Antibody Fv design against a group II intron maturase-specific domain-containing protein from Alteromonas mediterranea

Target sequence: MFMNSELATNDIRRAIDAAIGRYHNNPIKLGATHVDGWGDHFKKLRGVWYRLCPLDGWVKARKFEVLYGDFKKL

Starting Fv, numbered sequentially along each chain: VH: EVKLEESGGGLVQPGGSMKLSCVASGFPSRKVLYNWVRQSPEKGLEWVAEIKTKGIDDVTYYAESVKGRFTISSDKSKRSVYLQMNNLRAEDTGIYFCSLLRYDFLYWGQGTLVTVSS VL: QAVVTQESALTTSPGETVTLTCRSSTGGPLDDHIVNWVQEKPDHLFTGLIGGIADRVPGVPARFSGSLIGDKAALTITGAQTDDEAIYFCALMGKKSVVFGGGTKLTVL

Modelled complex:
Amino acid sequence: MFMNSELATNDIRRAIDAAIGRYHNNPIKLGATHVDGWGDHFKKLRGVWYRLCPLDGWVKARKFEVLYGDFKKL
Amino acid sequence: EVKLEESGGGLVQPGGSMKLSCVASGFPSRKVLYNWVRQSPEKGLEWVAEIKTKGIDDVTYYAESVKGRFTISSDKSKRSVYLQMNNLRAEDTGIYFCSLLRYDFLYWGQGTLVTVSS
Amino acid sequence: QAVVTQESALTTSPGETVTLTCRSSTGGPLDDHIVNWVQEKPDHLFTGLIGGIADRVPGVPARFSGSLIGDKAALTITGAQTDDEAIYFCALMGKKSVVFGGGTKLTVL
């Protein structure tokens, strides 16, 4: 078993595990307060809406999402 | 690449029916809105209908002038949107455009002509 | 229902700066609306220019810019060209409806 390929694999695995962790966690426990009509989760912070992205965490919601998402309280 | 292609227009008598089609290629299948918009010399550019697809629970809105006569629908597997037009009137004559809203941007097809005349 | 008002016609010259405006009868564009600018050329060729008040559609020339001036949306052409002669529509895109202005015919002499 070669340690050098295992080290490169470990870095990639850590990135995948972090994304999987966000994917498996209950969105409410991560701070989500709303869900849109397409199943994405949102929160509002200081007047700005954010969407939970599995890879990137909380990202600023697009204007399209805020206007057309039909957010429903959780 | 954004590509919208309308079809199904033509000549129809008042009181008749017609179905328009729009194929939207090169798009993702979620978080997009489809619109029908028409242009006439008398009213200029006029929004007709909108569909927001959400699996089996599509959400639709209509201009007051077409409510009860027109039905917008979609087939996600064909990336297609339809406009069923019933009880057509002379005032419905115009060029009908399919449009798509993505990332705050509105994209347009080339249009299909609908003529309602005796 | 809201009415969207635009200048009916404007005339400019090559190289000049011209500004087209768009106003809603219920007030200016709202933060929770999408305002689009669309160009119509012969024969019924519609091209999106600006979305979200100020965001230029990819591929649109830099001379086209969008802004909010008070309660109006504005389209500015900086250094107008002869092939900018067209009809320009604004669209106020709301949650349950879309309202177009009457269009501004821009003549470039």
């Amino acid at each position: 078993m070669f340690m050098n390929s295992e080290l490169a694999t470990n870095d990639i695995r850590r990135a995948i595990d972090a994304a999987i962790g966000r994917y498996h966690n209950n969105p409410i426990k991560l701070g989500a307060t709303h869900v849109d009509g397409w199943g994405d989760h949102f929160k509002k912070l200081r007047g700005v809406w954010y969407r939970l992205c599995p890879l990137d965490g909380w990202v600023k919601a697009r204007k399209f999402e805020v206007l057309y998402g039909d957010f429903k309280k959780l | 690449e954004v590509k919208l292609e309308e079809s199904g227009g033509g000549l129809v008598q008042p009181g008749g029916s017609m179905k328009l089609s729009c194929v939207a290629s090169g798009f993702p299948s979620r978080k997009v809105l489809y619109n029908w918009v028409r242009q006439s010399p008398e009213k200029g550019l006029e929004w007709v209908a909108e569909i927001k697809t959400k699996g089996i629970d599509d959400v639709t809105y209509y201009a007051e002038s077409v409510k009860g006569r027109f039905t917008i629908s979609s087939d996600k597997s064909k990336r297609s949107v339809y406009l069923q037009m019933n009880n057509l009137r002379a005032e419905d004559t115009g060029i009908y455009f399919c449009s798509l809203l993505r990332y705050d941007f509105l994209y347009w097809g080339q249009g299909t002509l609908v003529t309602v005349s005796s | 229902q809201a009415v969207v008002t635009q200048e009916s016609a404007l005339t400019t010259s090559p190289g000049e700066t011209v500004t087209l405006t768009c106003r809603s009868s219920t007030g200016g564009p709202l933060d929770d609306h999408i305002v689009n600018w669309v160009q119509e050329k012969p024969d019924h060729l519609f091209t999106g220019l600006i979305g979200g008040i100020a965001d230029r559609v990819p591929g649109v020339p830099a001379r086209f810019s969008g802004s909010l001036i008070g309660d109006k949306a504005a389209l500015t052409i900086t250094g107008a060209q002869t092939d900018d002669e067209a009809i320009y529509f604004c669209a106020l895109m709301g949650k349950k409806s879309v309202v177009f202005g009457g269009g501004t015919k821009l003549t470039v002499l």

All structures and binding changes here were predicted by computer, and none was measured.

Trial 1. Heavy-chain V32Y/D104Q sent computed binding down sharply. Val32 had only grazed target Phe64, and Asp104 lay at the edge of target Lys63 and Phe64. The variant could not be placed reliably on the target, and those faint contacts do not explain so large a fall. The starting Fv remained the working design.

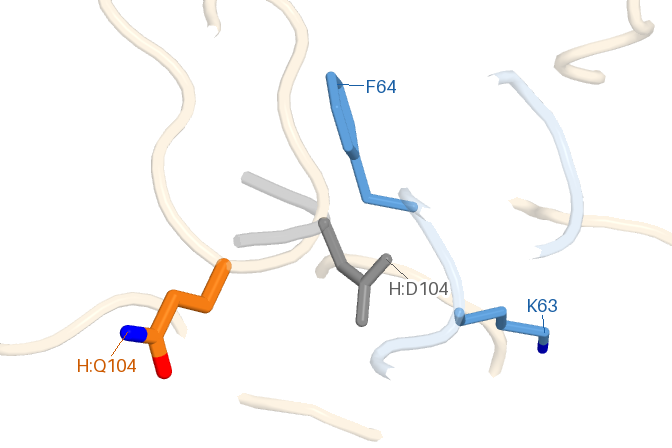
Heavy-chain D104Q overlaid on the earlier pose by target Lys63 and Phe64, with old side chains gray, new ones orange and target residues blue. In every panel, a dashed line is a polar contact in that particular model; the text goes by what most predictions agree on, which may be fewer bonds.

Trial 2. With heavy-chain R30F/L101W/Y103Q and light-chain M93L, computed binding went down, and no dependable pose emerged. Arg30 had formed a salt bridge with target Asp40 and a hydrogen bond to the Trp38 backbone, neither of which a phenylalanine side chain can make. Leu101 had packed against target Phe64 and Tyr68, Tyr103 against Arg62, and Met93 had brushed Leu67 and Tyr68. Any of the changes could have been responsible, and all were dropped.

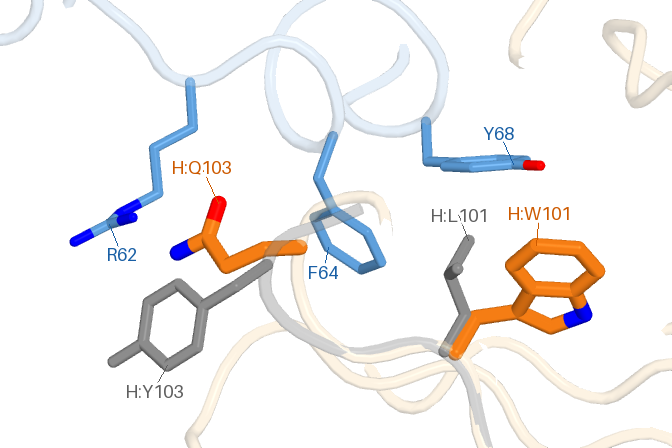
Heavy-chain L101W/Y103Q overlaid on the earlier pose, with target Arg62, Phe64 and Tyr68.

Trial 3. Heavy-chain K54Q/G55I, in CDR-H2, raised computed binding. Gln54 replaced the lysine's salt bridge to target Asp70 with a hydrogen bond, and packed against Trp38 as well as Gly37. Gly55 had made no lasting contact, whereas Ile55 lay against target Trp38 and formed a backbone-to-backbone hydrogen bond with Gly37. Fuller coverage of this tryptophan loop probably helped, though neither mutation was tested alone. The pair entered the working design.

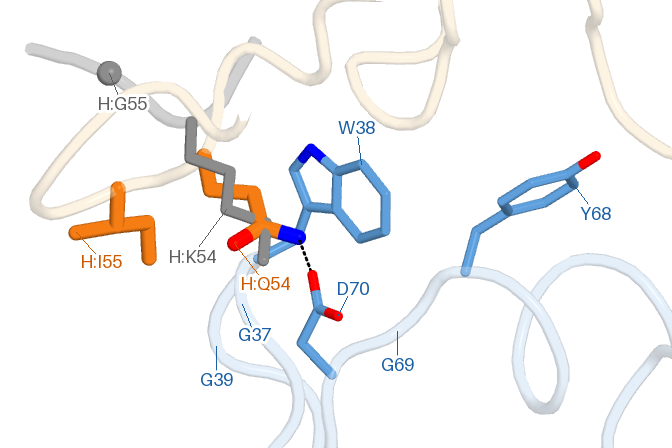
Heavy-chain K54Q/G55I with target Gly37, Trp38, Tyr68 and Asp70.

Trial 4. Heavy-chain R30K/D104Y with light-chain I53D/G94I brought computed binding down. Lys30 kept the salt bridge to target Asp40 but lost arginine's packing and hydrogen bond at Trp38. Ile94 lacked the glycine's backbone hydrogen bond to target Tyr68, and Tyr104 hardly reached Phe64. Asp53 gained a salt bridge to target Lys63, while heavy-chain Gln54 let go of Trp38 and Asp70. The losses apparently outweighed the new charge pair, and the set was discarded.

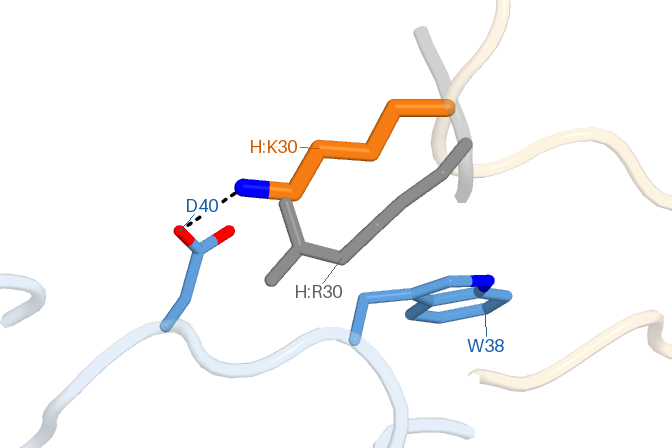
Heavy-chain R30K with target Trp38 and Asp40, the old binder overlaid on the new pose.

Trial 5. Computed binding went down with heavy-chain V59D. This CDR-H2 valine had sat at the fringe of target Asp70, so the mutation brought two negative charges together. Heavy-chain Gln54 also lost its hydrogen bond to Asp70 and its packing on Trp38, suggesting that repulsion disturbed the loop. Val59 stayed.

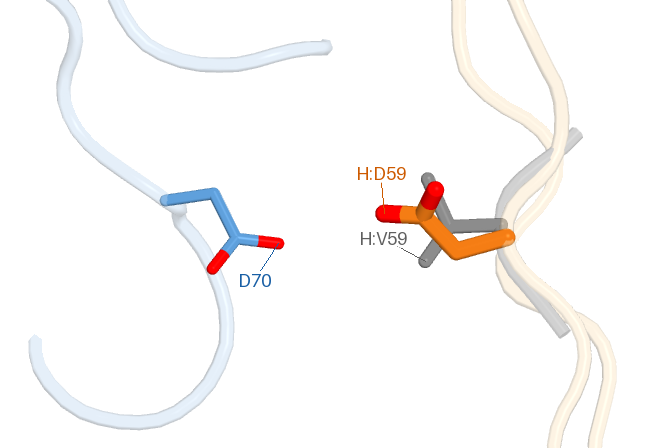
Heavy-chain V59D beside target Asp70.

Trial 6. Heavy-chain D104M lowered computed binding. The CDR-H3 aspartate had only skimmed target Lys63 and Phe64, and methionine made no stable contact. The pose shifted, and although some new packing appeared, heavy-chain Lys52 lost its packing on target Tyr68 and Gln54 its hydrogen bond to Asp70. Asp104 may help position the loop indirectly, and it was retained.

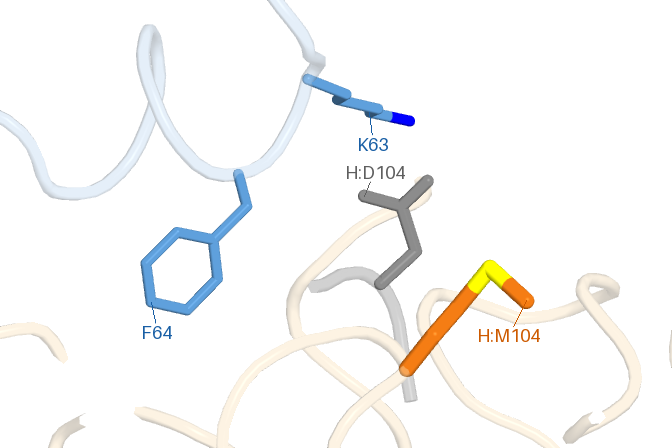
Heavy-chain D104M near target Lys63 and Phe64.

Trial 7. After heavy-chain L33F/K52A/L101V/Y103F, computed binding went down steeply, and the pose was too uncertain to show new contacts. Both leucines had packed against target Phe64 and Tyr68, and Tyr103 against Arg62. Lys52 had lain against target Trp38 and Tyr68, hydrogen-bonded to the Tyr68 backbone and paired with Asp70. Alanine lacks the reach and charge for that role, a plausible but unisolated cause. Nothing was carried forward.

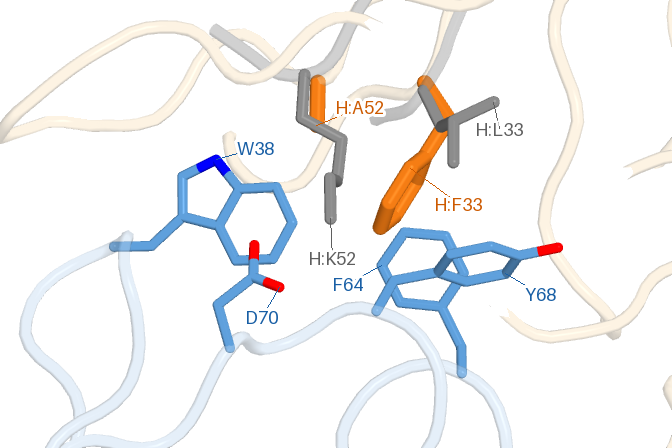
Heavy-chain L33F/K52A overlaid on the earlier pose, with target Trp38, Phe64, Tyr68 and Asp70.

Trial 8. Heavy-chain L33V left computed binding about level. Valine packed against target Phe64 and Tyr68 as leucine had, although light-chain Gly94 lost its backbone hydrogen bond to Tyr68. A somewhat smaller aliphatic side chain thus seemed adequate at this CDR-H1 position. The working design kept Leu33.

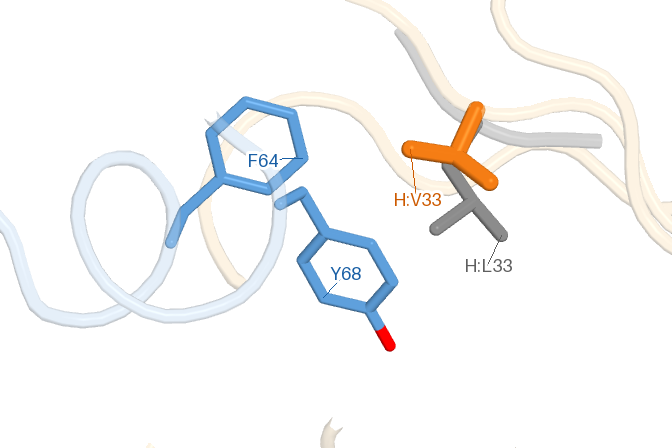
Heavy-chain L33V with target Phe64 and Tyr68.

Trial 9. Combining heavy-chain L33W/K52F with light-chain D31E/I34Q drove computed binding far down and left no trustworthy pose. Phe52 could not replace the lysine's salt bridge to target Asp70, and Trp33 may have crowded Phe64 and Tyr68. Polar glutamine replaced Ile34, which had packed against target Lys63, Phe64, Leu67 and Tyr68, while Asp31 had bonded to Lys63 through its backbone. The effects could not be separated, and the variant was set aside.

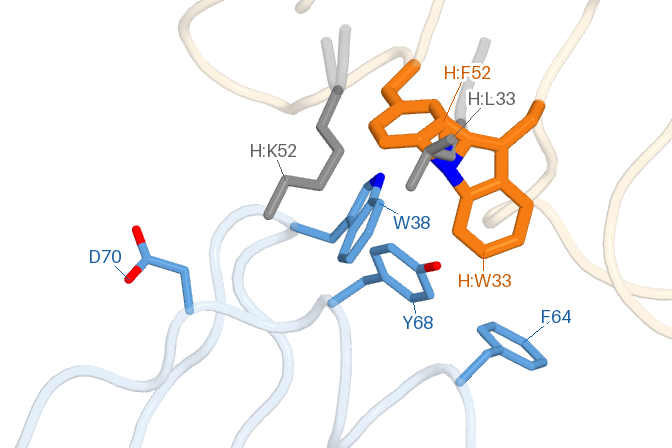
Heavy-chain L33W/K52F with target Trp38, Phe64, Tyr68 and Asp70.

Trial 10. Heavy-chain L33G together with light-chain K95R took computed binding down. Gly33 made a backbone hydrogen bond to target Tyr68 but had no side chain to pack against it or Phe64. Arg95 gave up the salt bridge to target Asp70, instead contacting Leu67 and hydrogen-bonding to the Val66 backbone. Other hydrogen bonds formed, but heavy-chain Lys31 lost its salt bridge to target Glu65. Lost aromatic packing may have contributed, and neither mutation was kept.

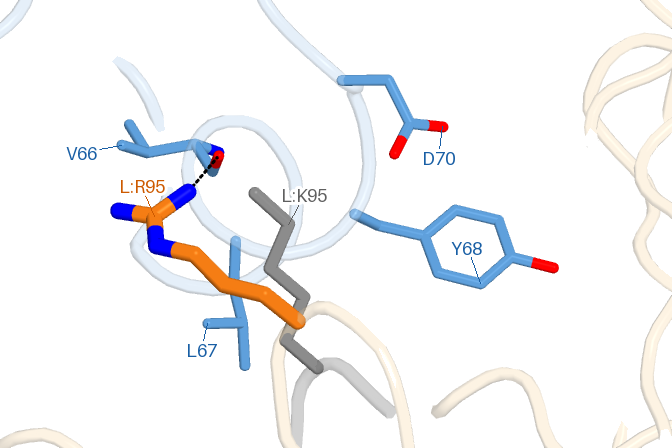
Light-chain K95R with target Val66, Leu67, Tyr68 and Asp70.

Trial 11. Computed binding fell with heavy-chain V32L plus light-chain K95W. Val32 had lightly touched target Trp38 and Phe64, and Lys95 had paired with Asp70, but neither replacement held a contact. The added hydrophobic bulk apparently found nothing to cover. The working design was unchanged.

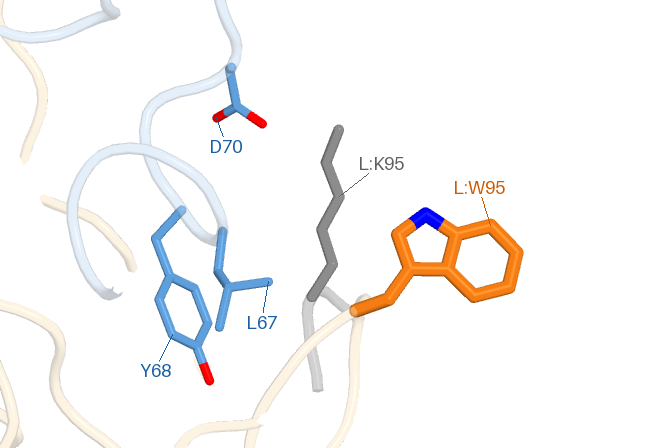
Light-chain K95W with target Leu67, Tyr68 and Asp70.

Trial 12. Light-chain K95S made little difference to computed binding. Serine packed against target Leu67 in place of the salt bridge to Asp70. That bridge from CDR-L3 therefore looked dispensable, and its loss alone probably did not explain trials 10 and 11. Lys95 was left in place.

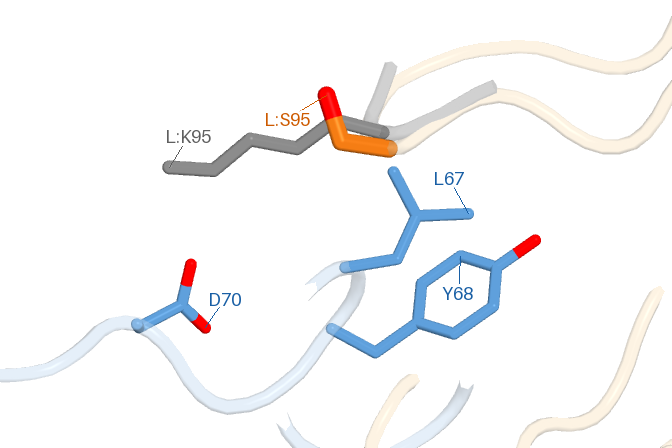
Light-chain K95S with target Leu67, Tyr68 and Asp70.

Trial 13. With heavy-chain V32I alone, computed binding went down. Isoleucine still grazed target Trp38 but no longer Phe64, and light-chain Ile34 lost its packing on Phe64 and Tyr68. Every larger residue tried at position 32 had accompanied a decline, hinting that extra bulk there alters how the Fv sits. Val32 was retained.

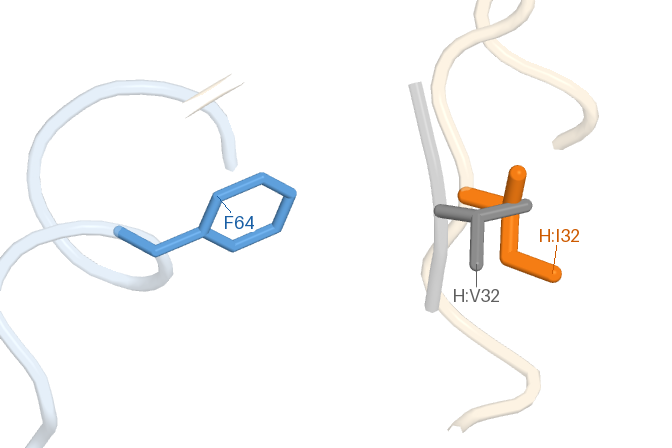
Heavy-chain V32I near target Phe64.

Trial 14. Computed binding went up with heavy-chain K52R. Arginine preserved the packing on target Trp38 and Tyr68 and the salt bridge to Asp70, though not the hydrogen bond to the Tyr68 backbone. Light-chain Leu30 gained a backbone hydrogen bond to target Lys63, while light-chain Ile34 slipped off Tyr68. The flat guanidinium group may suit a site flanked by aromatic rings and a carboxylate, but the contacts alone do not settle this. Arg52 joined the working design.

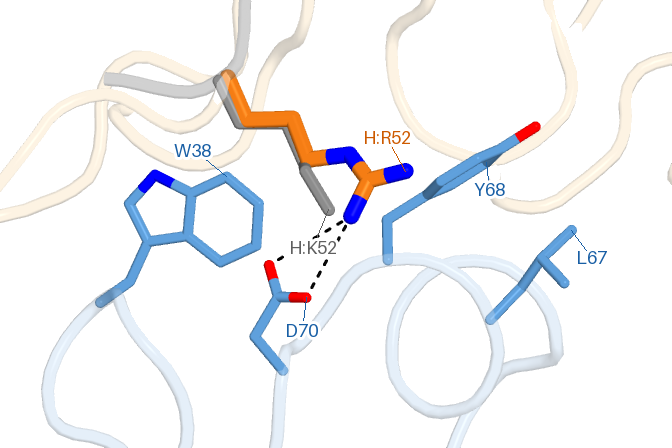
Heavy-chain K52R with target Trp38, Leu67, Tyr68 and Asp70, the old binder overlaid on the new pose.

Trial 15. Heavy-chain T53P with light-chain P29S/I53A/D55N moved computed binding up. Pro53 kept the threonine's backbone hydrogen bond to target Trp38, and the light-chain positions had no persistent target contact before or after. Light-chain Lys95 gained packing on target Leu67, while heavy-chain Arg52 and the Arg30 backbone lost contacts with Trp38. These changes do not clearly explain the gain. Proline may have stiffened CDR-H2, but no mutation was isolated, and all four were kept.

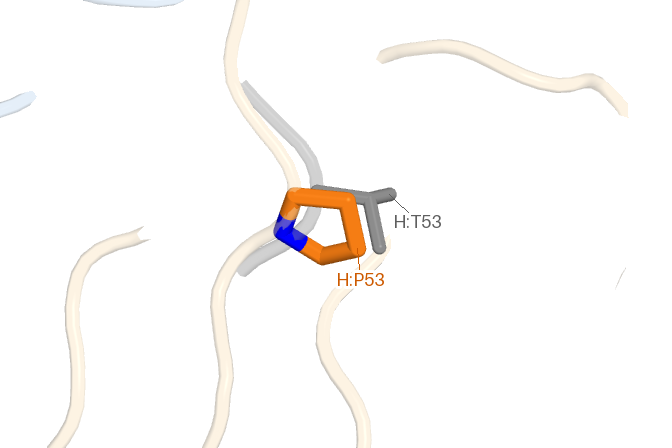
Close-up of heavy-chain T53P, with no target residue near enough to be drawn.

The best design overall carried heavy-chain K52R/T53P/K54Q/G55I and light-chain P29S/I53A/D55N. Its computed binding was far above that of the starting Fv, and its interface was predicted with confidence.

Final sequence: VH: EVKLEESGGGLVQPGGSMKLSCVASGFPSRKVLYNWVRQSPEKGLEWVAEIRPQIIDDVTYYAESVKGRFTISSDKSKRSVYLQMNNLRAEDTGIYFCSLLRYDFLYWGQGTLVTVSS VL: QAVVTQESALTTSPGETVTLTCRSSTGGSLDDHIVNWVQEKPDHLFTGLIGGAANRVPGVPARFSGSLIGDKAALTITGAQTDDEAIYFCALMGKKSVVFGGGTKLTVL

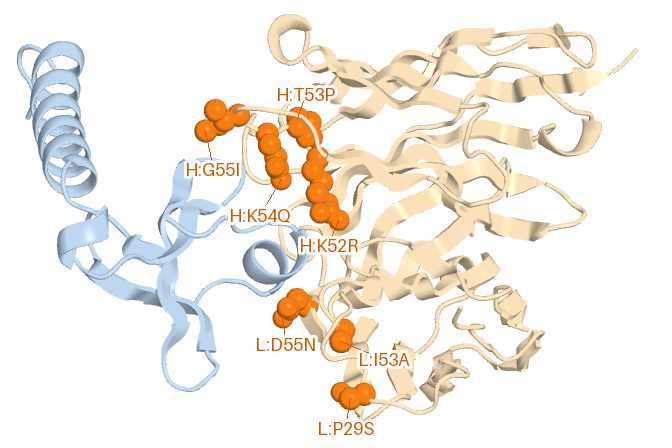
The final complex, with the target pale blue, the binder pale orange and side chains differing from the start as orange spheres.

Against this target, the predictions favored aliphatic side chains on the helical patch of Phe64, Leu67 and Tyr68: leucine or valine at heavy-chain 33, with heavy-chain Leu101 and light-chain Ile34 alongside. Heavy-chain Tyr103 covered target Arg62 and Phe64. The light chain added backbone hydrogen bonds, from positions 30, 31 and 33 to target Lys63 and from 93 and 94 to Tyr68.

The target's acidic residues suited positive or hydrogen-bonding partners. Heavy-chain Arg30 and Lys31 engaged Asp40, and Lys31 also reached Asp36 and Glu65. Target Asp70 was met by heavy-chain Arg52, preferred over lysine, and by Gln54, while light-chain 95 did not need a charge. The target's Gly37 and Trp38 loop was best served by packing from heavy-chain Gln54 and Ile55, with backbone hydrogen bonds from Pro53 and Ile55.

The predictions disfavored an acid at heavy-chain 59 beside target Asp70, enlarging heavy-chain Val32, and replacing heavy-chain Asp104, although the latter two hardly touched the target. Uncharged residues at heavy-chain 52, and glycine or aromatics at heavy-chain 33, also accompanied lower computed binding, but were tested only with other mutations.